The starting design was a helical minibinder of 74 residues, modelled against an N-acetyltransferase domain-containing protein from Rhodobacterales. All structures and outcomes here were predicted by a model, and none was measured.

Target: MNNTVENIYKTPCLTIRNFADSDWKRLQGFGGKPQVARMMMSLKSPWSEQDVKIWMKRAPYCGRLGFRAGIYLGADLIGFVGIGGNPASCAYAIDPDYWGKGYASEAFHGLLSHCFKHLGLEFVEADHFTDNPASGRILQKSGFVQTGTDMGESAARLEPAPNITYRLTKSQFKAKTDEIS

Starting design: MRSRFAGYDPEDLQRRFDRLLRRLRREAPEKIAEFRRRFRERLGTPEPTLSNAAEALEFLREFVFNDPDMEGAQ

In silico complex, binder last:
Amino acid sequence: MNNTVENIYKTPCLTIRNFADSDWKRLQGFGGKPQVARMMMSLKSPWSEQDVKIWMKRAPYCGRLGFRAGIYLGADLIGFVGIGGNPASCAYAIDPDYWGKGYASEAFHGLLSHCFKHLGLEFVEADHFTDNPASGRILQKSGFVQTGTDMGESAARLEPAPNITYRLTKSQFKAKTDEIS
Amino acid sequence: MRSRFAGYDPEDLQRRFDRLLRRLRREAPEKIAEFRRRFRERLGTPEPTLSNAAEALEFLREFVFNDPDMEGAQ
């Protein structure tokens, strides 16, 4: 009944908001691609309609940490961000058709800024598989500091793969943002 | 064949299980009691064994990947 679609934050090019029910096909399309799903924990390839719809409805934003949200360029769903768990961890993905345009970095910086400033986040963790070095560059640009290496599982991989682990505190994020500004 | 992991080294599967369980315990500690209950119901043992290592890992992966409170940091 009530529309749960709510703008969470905006960036120069993007709006971050809850998924609409009709977004499942678009999400399935880019999230189910092996080159996306293999870099993420919970995405499948192939990704069934039923699984996408269930995944899409998990953890909507309602004014607090523990959510996933869509990244929109105008009306077009082009990716998603997420943050959750305890300690909190964060993630993002962009449709490969929109890579190389700075959208991931823009959306992700906005996520961190929103959560540190408005949602009481004090620190956050992240990781990326070693075969995804672009994610490492985005994390480091935001001020994340490597904490180690591990072996990660993914719904899109039968075997674990090496990953690099990171942590970012609120003060480190502020310091990095001030340095760049 | 019941599990996609049936051809894997059982000891390696147990190490993978332990690693993923540590992540569940860290990221969603409130879900551990539910996991243990469902694990025992599904696997018939309170802990993984070498003989059920493949099924144990598959069940834990399903539990983690379908849990709405587990955020993948990627």

The binder lay with its first and third helices against the target. Its Arg16 and Arg61 formed salt bridges with target Glu153, in a loop also touched by binder Arg4, Phe5, Tyr8, Leu20 and Phe65. Binder Arg23 paired with target Asp127, while the binder's C-terminal tail ran along the target's strands and ended beside target Met39 and Met40. Each variant was made from the best design so far and compared with it.

The first swap, Q74S, shortened the binder's terminal glutamine, which rested against target Met39 and Met40 and shared a backbone hydrogen bond with Asp127. It was computed to be unfavorable and was dropped. The model could not place the variant reliably, but lost methionine packing may have mattered with the tail seated this way.

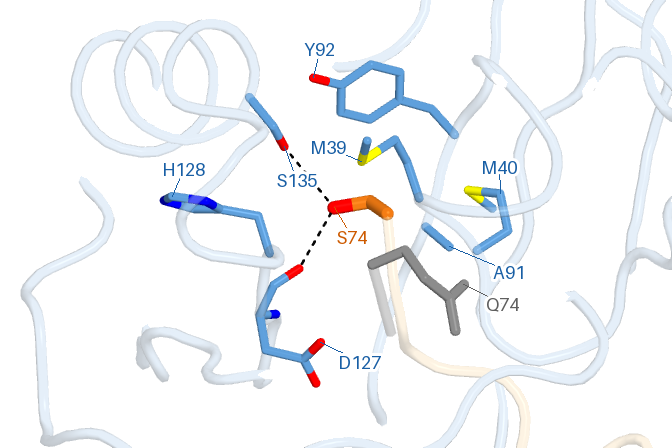
Q74S near target Met39, Met40 and Asp127, with the old side chain gray, the new one orange and target residues blue. Only one of the repeated predictions is pictured each time, with dashes for its possible hydrogen bonds; the description keeps to bonds found in a majority of the models.

R16K+Q74L put leucine at the same terminus and replaced Arg16, which paired with target Glu153, hydrogen-bonded to the Leu158 backbone and touched Glu159 and Pro160. The variant was predicted to bind more weakly. Its placement was uncertain, and the effects of the two swaps could not be separated.

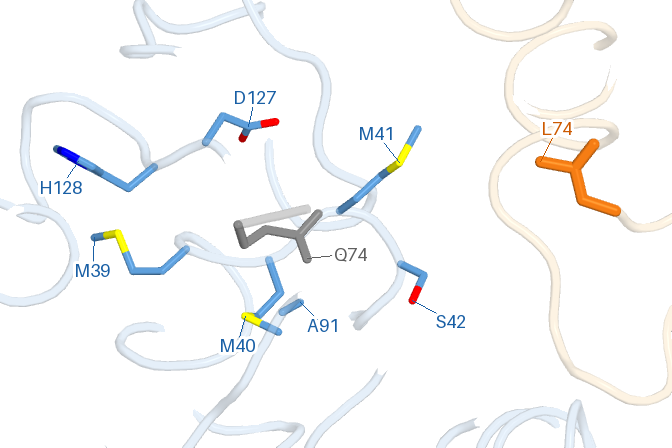
Q74L laid onto the earlier design's pose, near target Met39, Met40 and Asp127.

R16N changed that first-helix arginine alone, putting a short, neutral amide opposite target Glu153. This was expected to reduce affinity. No dependable pose emerged, but asparagine cannot form a salt bridge and probably could not reach the target's Leu158 backbone either.

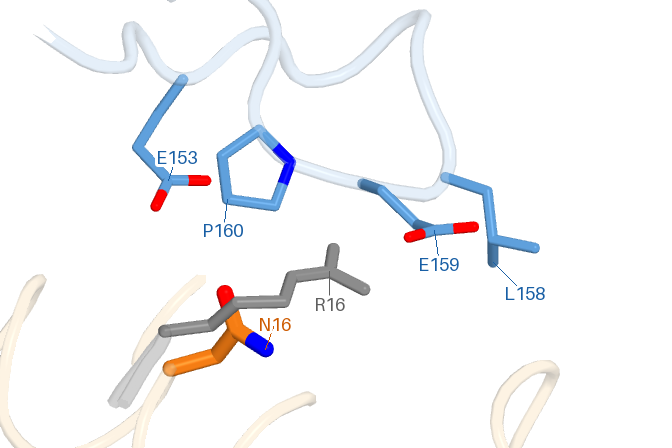
R16N beside target Glu153, Leu158, Glu159 and Pro160.

R61Q+F65P altered the third helix. Arg61 paired with target Glu153 and hydrogen-bonded to the backbone of Ser154 and Arg157, while Phe65 lay against target Met41 and residues 153 to 155. By the model, the variant was less likely to bind, and it had no clear pose. Lost charge, lost aromatic packing or helix distortion by proline could each have contributed.

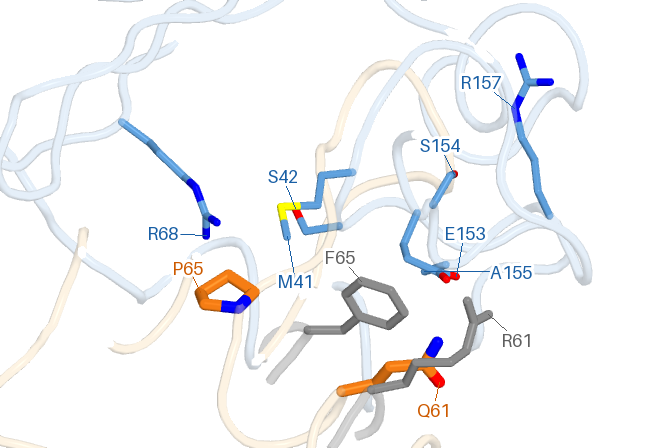
R61Q+F65P laid onto the earlier design's pose, near target Met41, Glu153, Ser154 and Arg157.

In E27D+V64G, the original Glu27 shared a backbone hydrogen bond with target Asn86, and Val64 only grazed target Met41. The pair was computed to be unfavorable, with no trustworthy placement. Glycine may have loosened the third helix, or aspartate may have held its charge awkwardly at the end of the first.

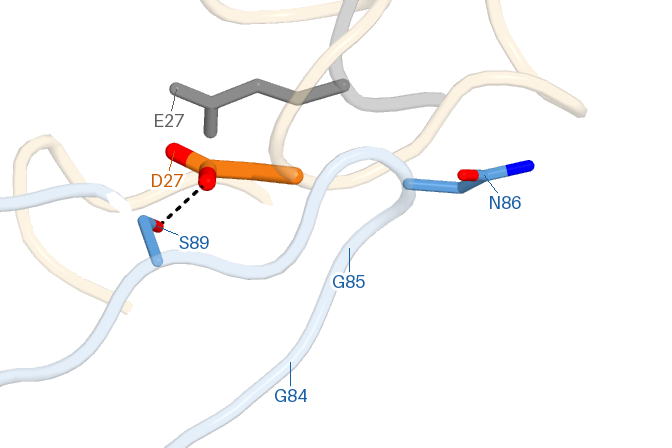
E27D near target Gly84, Gly85, Asn86 and Ser89.

R16K+M70Q revisited the arginine facing target Glu153 and changed a tail methionine that brushed target Met41. Weaker binding was predicted, leaving the starting design in place. The pose was unresolved. All three variants lacking Arg16 had fared worse, suggesting that its branched, charged tip mattered, although lysine was never tried alone.

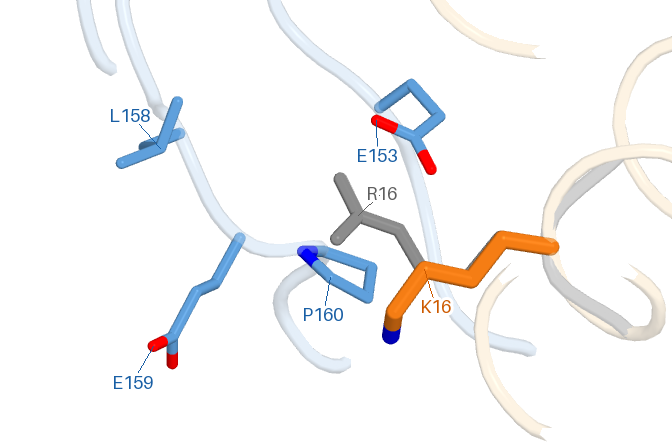
R16K laid onto the earlier design's pose, beside target Glu153 and Leu158.

E71F replaced a tail glutamate that formed a salt bridge with target Arg68 and used its backbone to hydrogen-bond to Ser89. The variant was predicted to bind more tightly and became the best design so far. Phe71 kept the backbone bond and settled against target Arg68, Gly82, Ile83, Gly84 and Cys90, while the backbone of binder Gln74 gained a hydrogen bond to target Ser135. Glycines leave a strand's surface open to a flat ring, and covering this patch was probably worth more than the salt bridge.

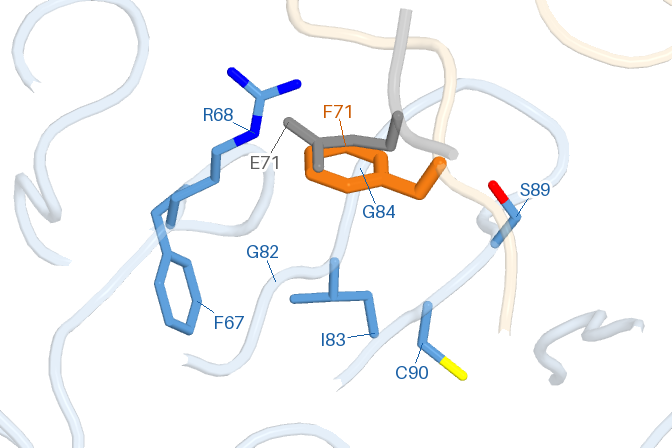
E71F among target Arg68, Gly82, Ile83, Gly84 and Cys90.

Q74S was then tried with Phe71 present. Here Gln74 touched target Met40, Ala91 and Tyr92, hydrogen-bonded to the Tyr92 backbone, and bonded through its own backbone to Asn132 and Ser135. This time the swap was computed to be favorable, and it was kept. Serine gave up Met40, retained the other contacts and added a backbone hydrogen bond with target Asp127. The tail had apparently shifted to where a small residue fitted better, which would explain the same swap having opposite outcomes.

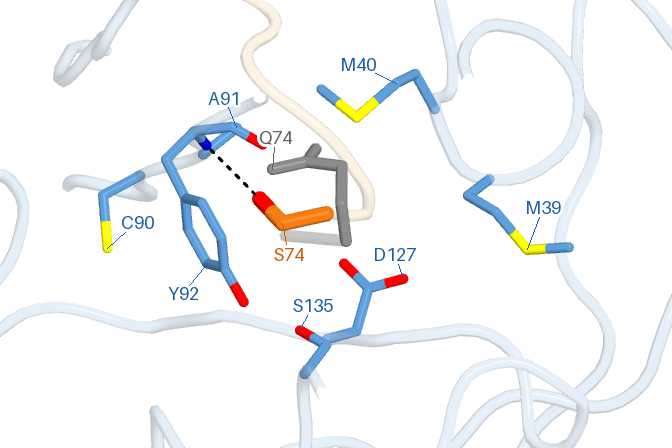
Q74S near target Ala91, Tyr92, Asp127 and Ser135.

L20Y+R23H changed neighboring turns of the first helix, where Leu20 touched target Glu153 and Arg23 lay on target Met41 while pairing with Asp127. The model rated this variant far less likely to bind and found no firm pose. Histidine, shorter and mostly neutral, probably lost the salt bridge, and tyrosine may have crowded the site, but neither was tested alone.

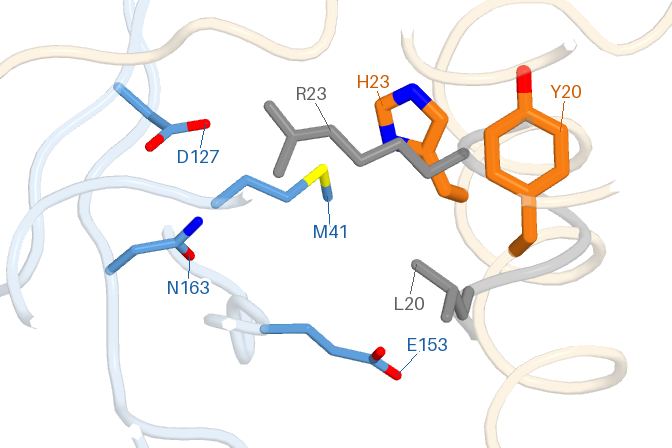
L20Y+R23H facing target Met41, Asp127 and Glu153.

R61H changed only the arginine linking target Glu153 with the backbone of Ser154 and Arg157. It was expected to reduce affinity sharply. No reliable complex was obtained, but histidine likely lacked the reach and charge to hold those loop sites together.

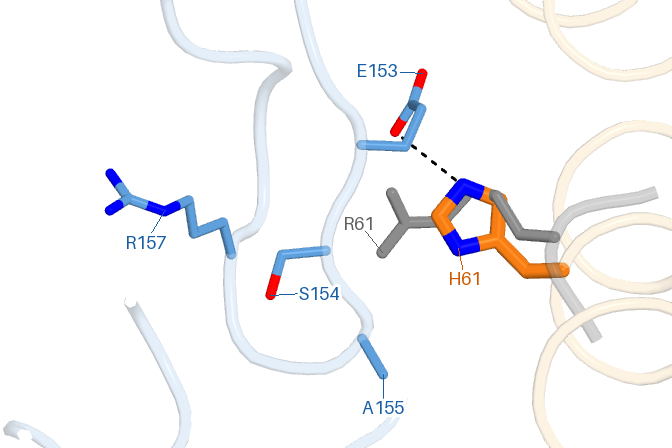
R61H beside target Glu153, Ser154 and Arg157.

R4W+A73N altered both ends of the binder, with Arg4 resting on target Leu158 and Ala73 against target Asp127 and Phe129. The combination was computed to be strongly unfavorable, and its pose was uncertain. Asparagine may have been too large for the tail's seat, though the bulky tryptophan could equally have been responsible.

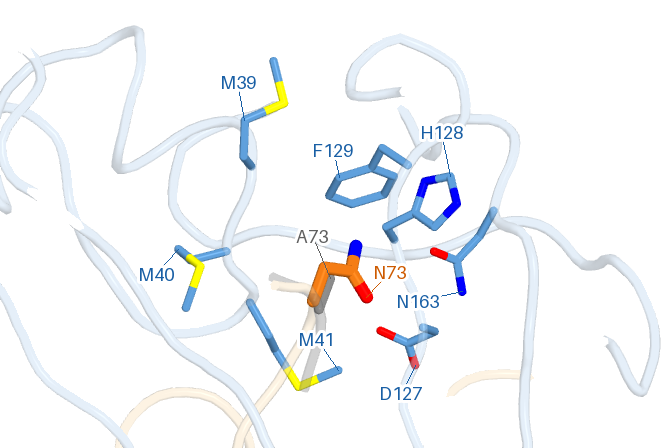
A73N near target Met40, Asp127 and Phe129.

F5L+R61E replaced a phenylalanine touching target Leu158 and reversed the charge of the arginine paired with target Glu153. Much weaker binding was predicted, without a credible placement. Repulsion between the two glutamates would fit the losses in the other Arg61 variants, although the share due to F5L remained unknown.

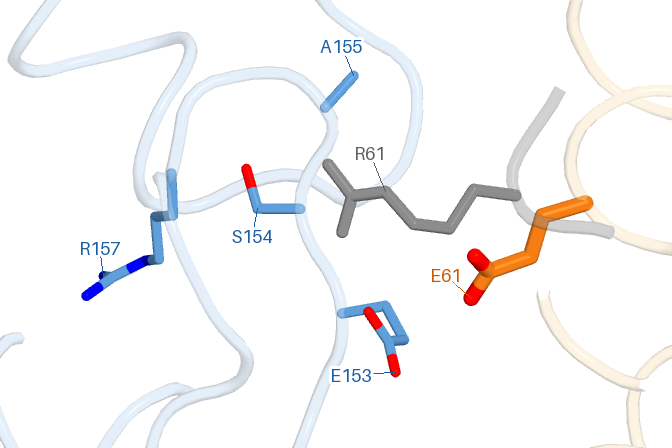
R61E near target Glu153, Ser154 and Arg157.

E27K reversed a charge at the end of the first helix, where Glu27 had made only its backbone hydrogen bond with target Asn86. The swap was expected to enhance affinity greatly and was carried forward. Lys27 kept that bond, formed a salt bridge with target Glu125, lay against Pro87 and hydrogen-bonded to Ser89 and the Pro87 backbone. In the binder's tail, Asp69 and Gly72 gained backbone hydrogen bonds with target Gly85 and Met41, respectively, and Ala73 met target Met40. A long, positive side chain probably suited the area around Glu125 better than either acid had.

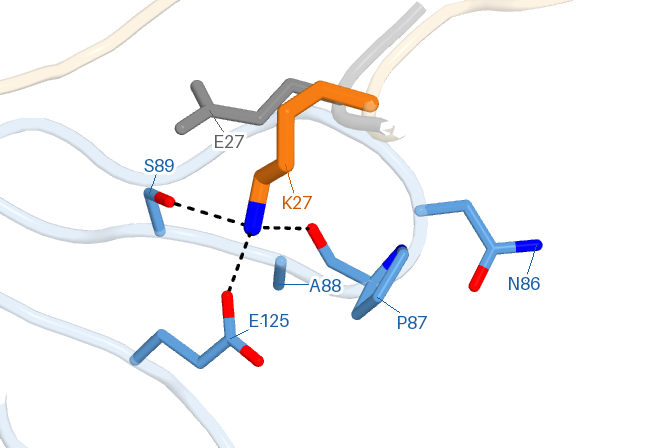
E27K beside target Asn86, Pro87, Ser89 and Glu125.

F65Y added a hydroxyl to the third-helix ring lying against target Met41, Ser42, Glu153, Ser154 and Ala155. The variant was predicted to bind more weakly and was set aside. Tyr65 hydrogen-bonded to the backbone of target Ser154 and Ala155 but lost contact with Glu153, and binder Pro68 newly touched target Ala59. The added bonds may not have repaid the altered packing and the cost of stripping water from the hydroxyl.

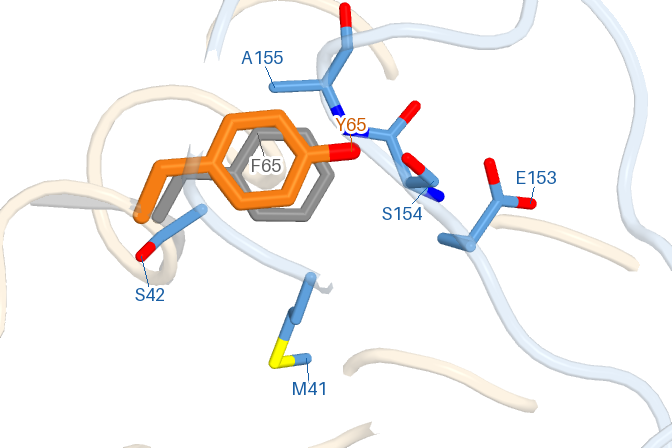
F65Y among target Met41, Ser42, Glu153, Ser154 and Ala155.

R2E+A28V changed two binder loop residues, neither in lasting contact with the target. The pair was computed to be favorable and was retained. The new residues made no consistent contact either, and binder Ser74 lost its packing against target Ala91. The contacts did not explain the gain, and neither swap could be credited alone.

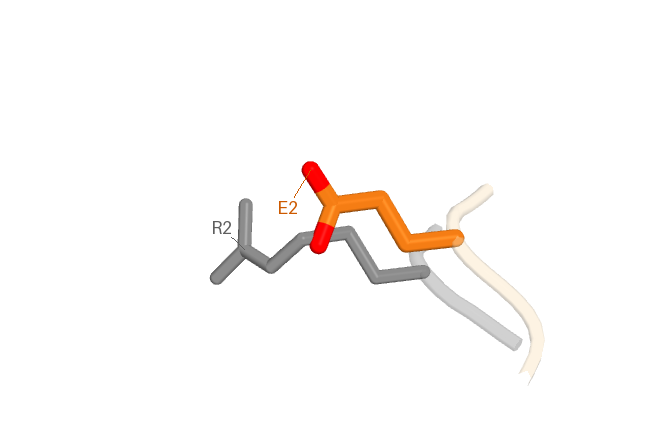
R2E, with no target residue close enough to be drawn.

That variant was the best overall. It carried R2E+E27K+A28V+E71F+Q74S, had a confidently modelled interface and was predicted to bind far more tightly than the starting design.

Final design: MESRFAGYDPEDLQRRFDRLLRRLRRKVPEKIAEFRRRFRERLGTPEPTLSNAAEALEFLREFVFNDPDMFGAS

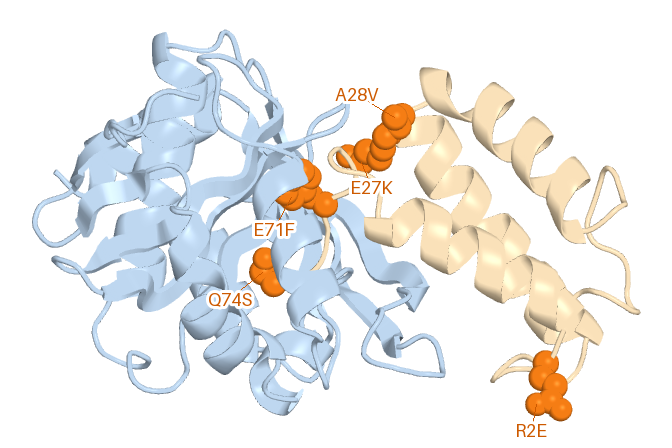
The whole final complex, with the target pale blue, the binder pale orange and side chains that differ from the start as orange spheres.

Overall, the predictions favored long, positive side chains facing the target's acids: binder Arg16 and Arg61 at Glu153, Lys27 at Glu125 and probably Arg23 at Asp127. Single swaps supported the first three, each of which also hydrogen-bonded to the target's backbone, whereas Arg23 was changed only alongside Leu20. They also favored phenylalanine at binder position 71, over the target strand from Gly82 to Gly84, and at position 65, between target Met41 and the Glu153 loop. The tail did best with small terminal residues bonding through their backbones, though serine at position 74 helped only once Phe71 was present.

By the model, the changes to avoid were shortening or neutralizing the central arginines, placing an acid at binder position 27 or probably 61, and adding a hydroxyl to Phe65. Proline or glycine in the third helix and larger residues at positions 4, 20 and 73 were also suspect, but only on the evidence of paired swaps.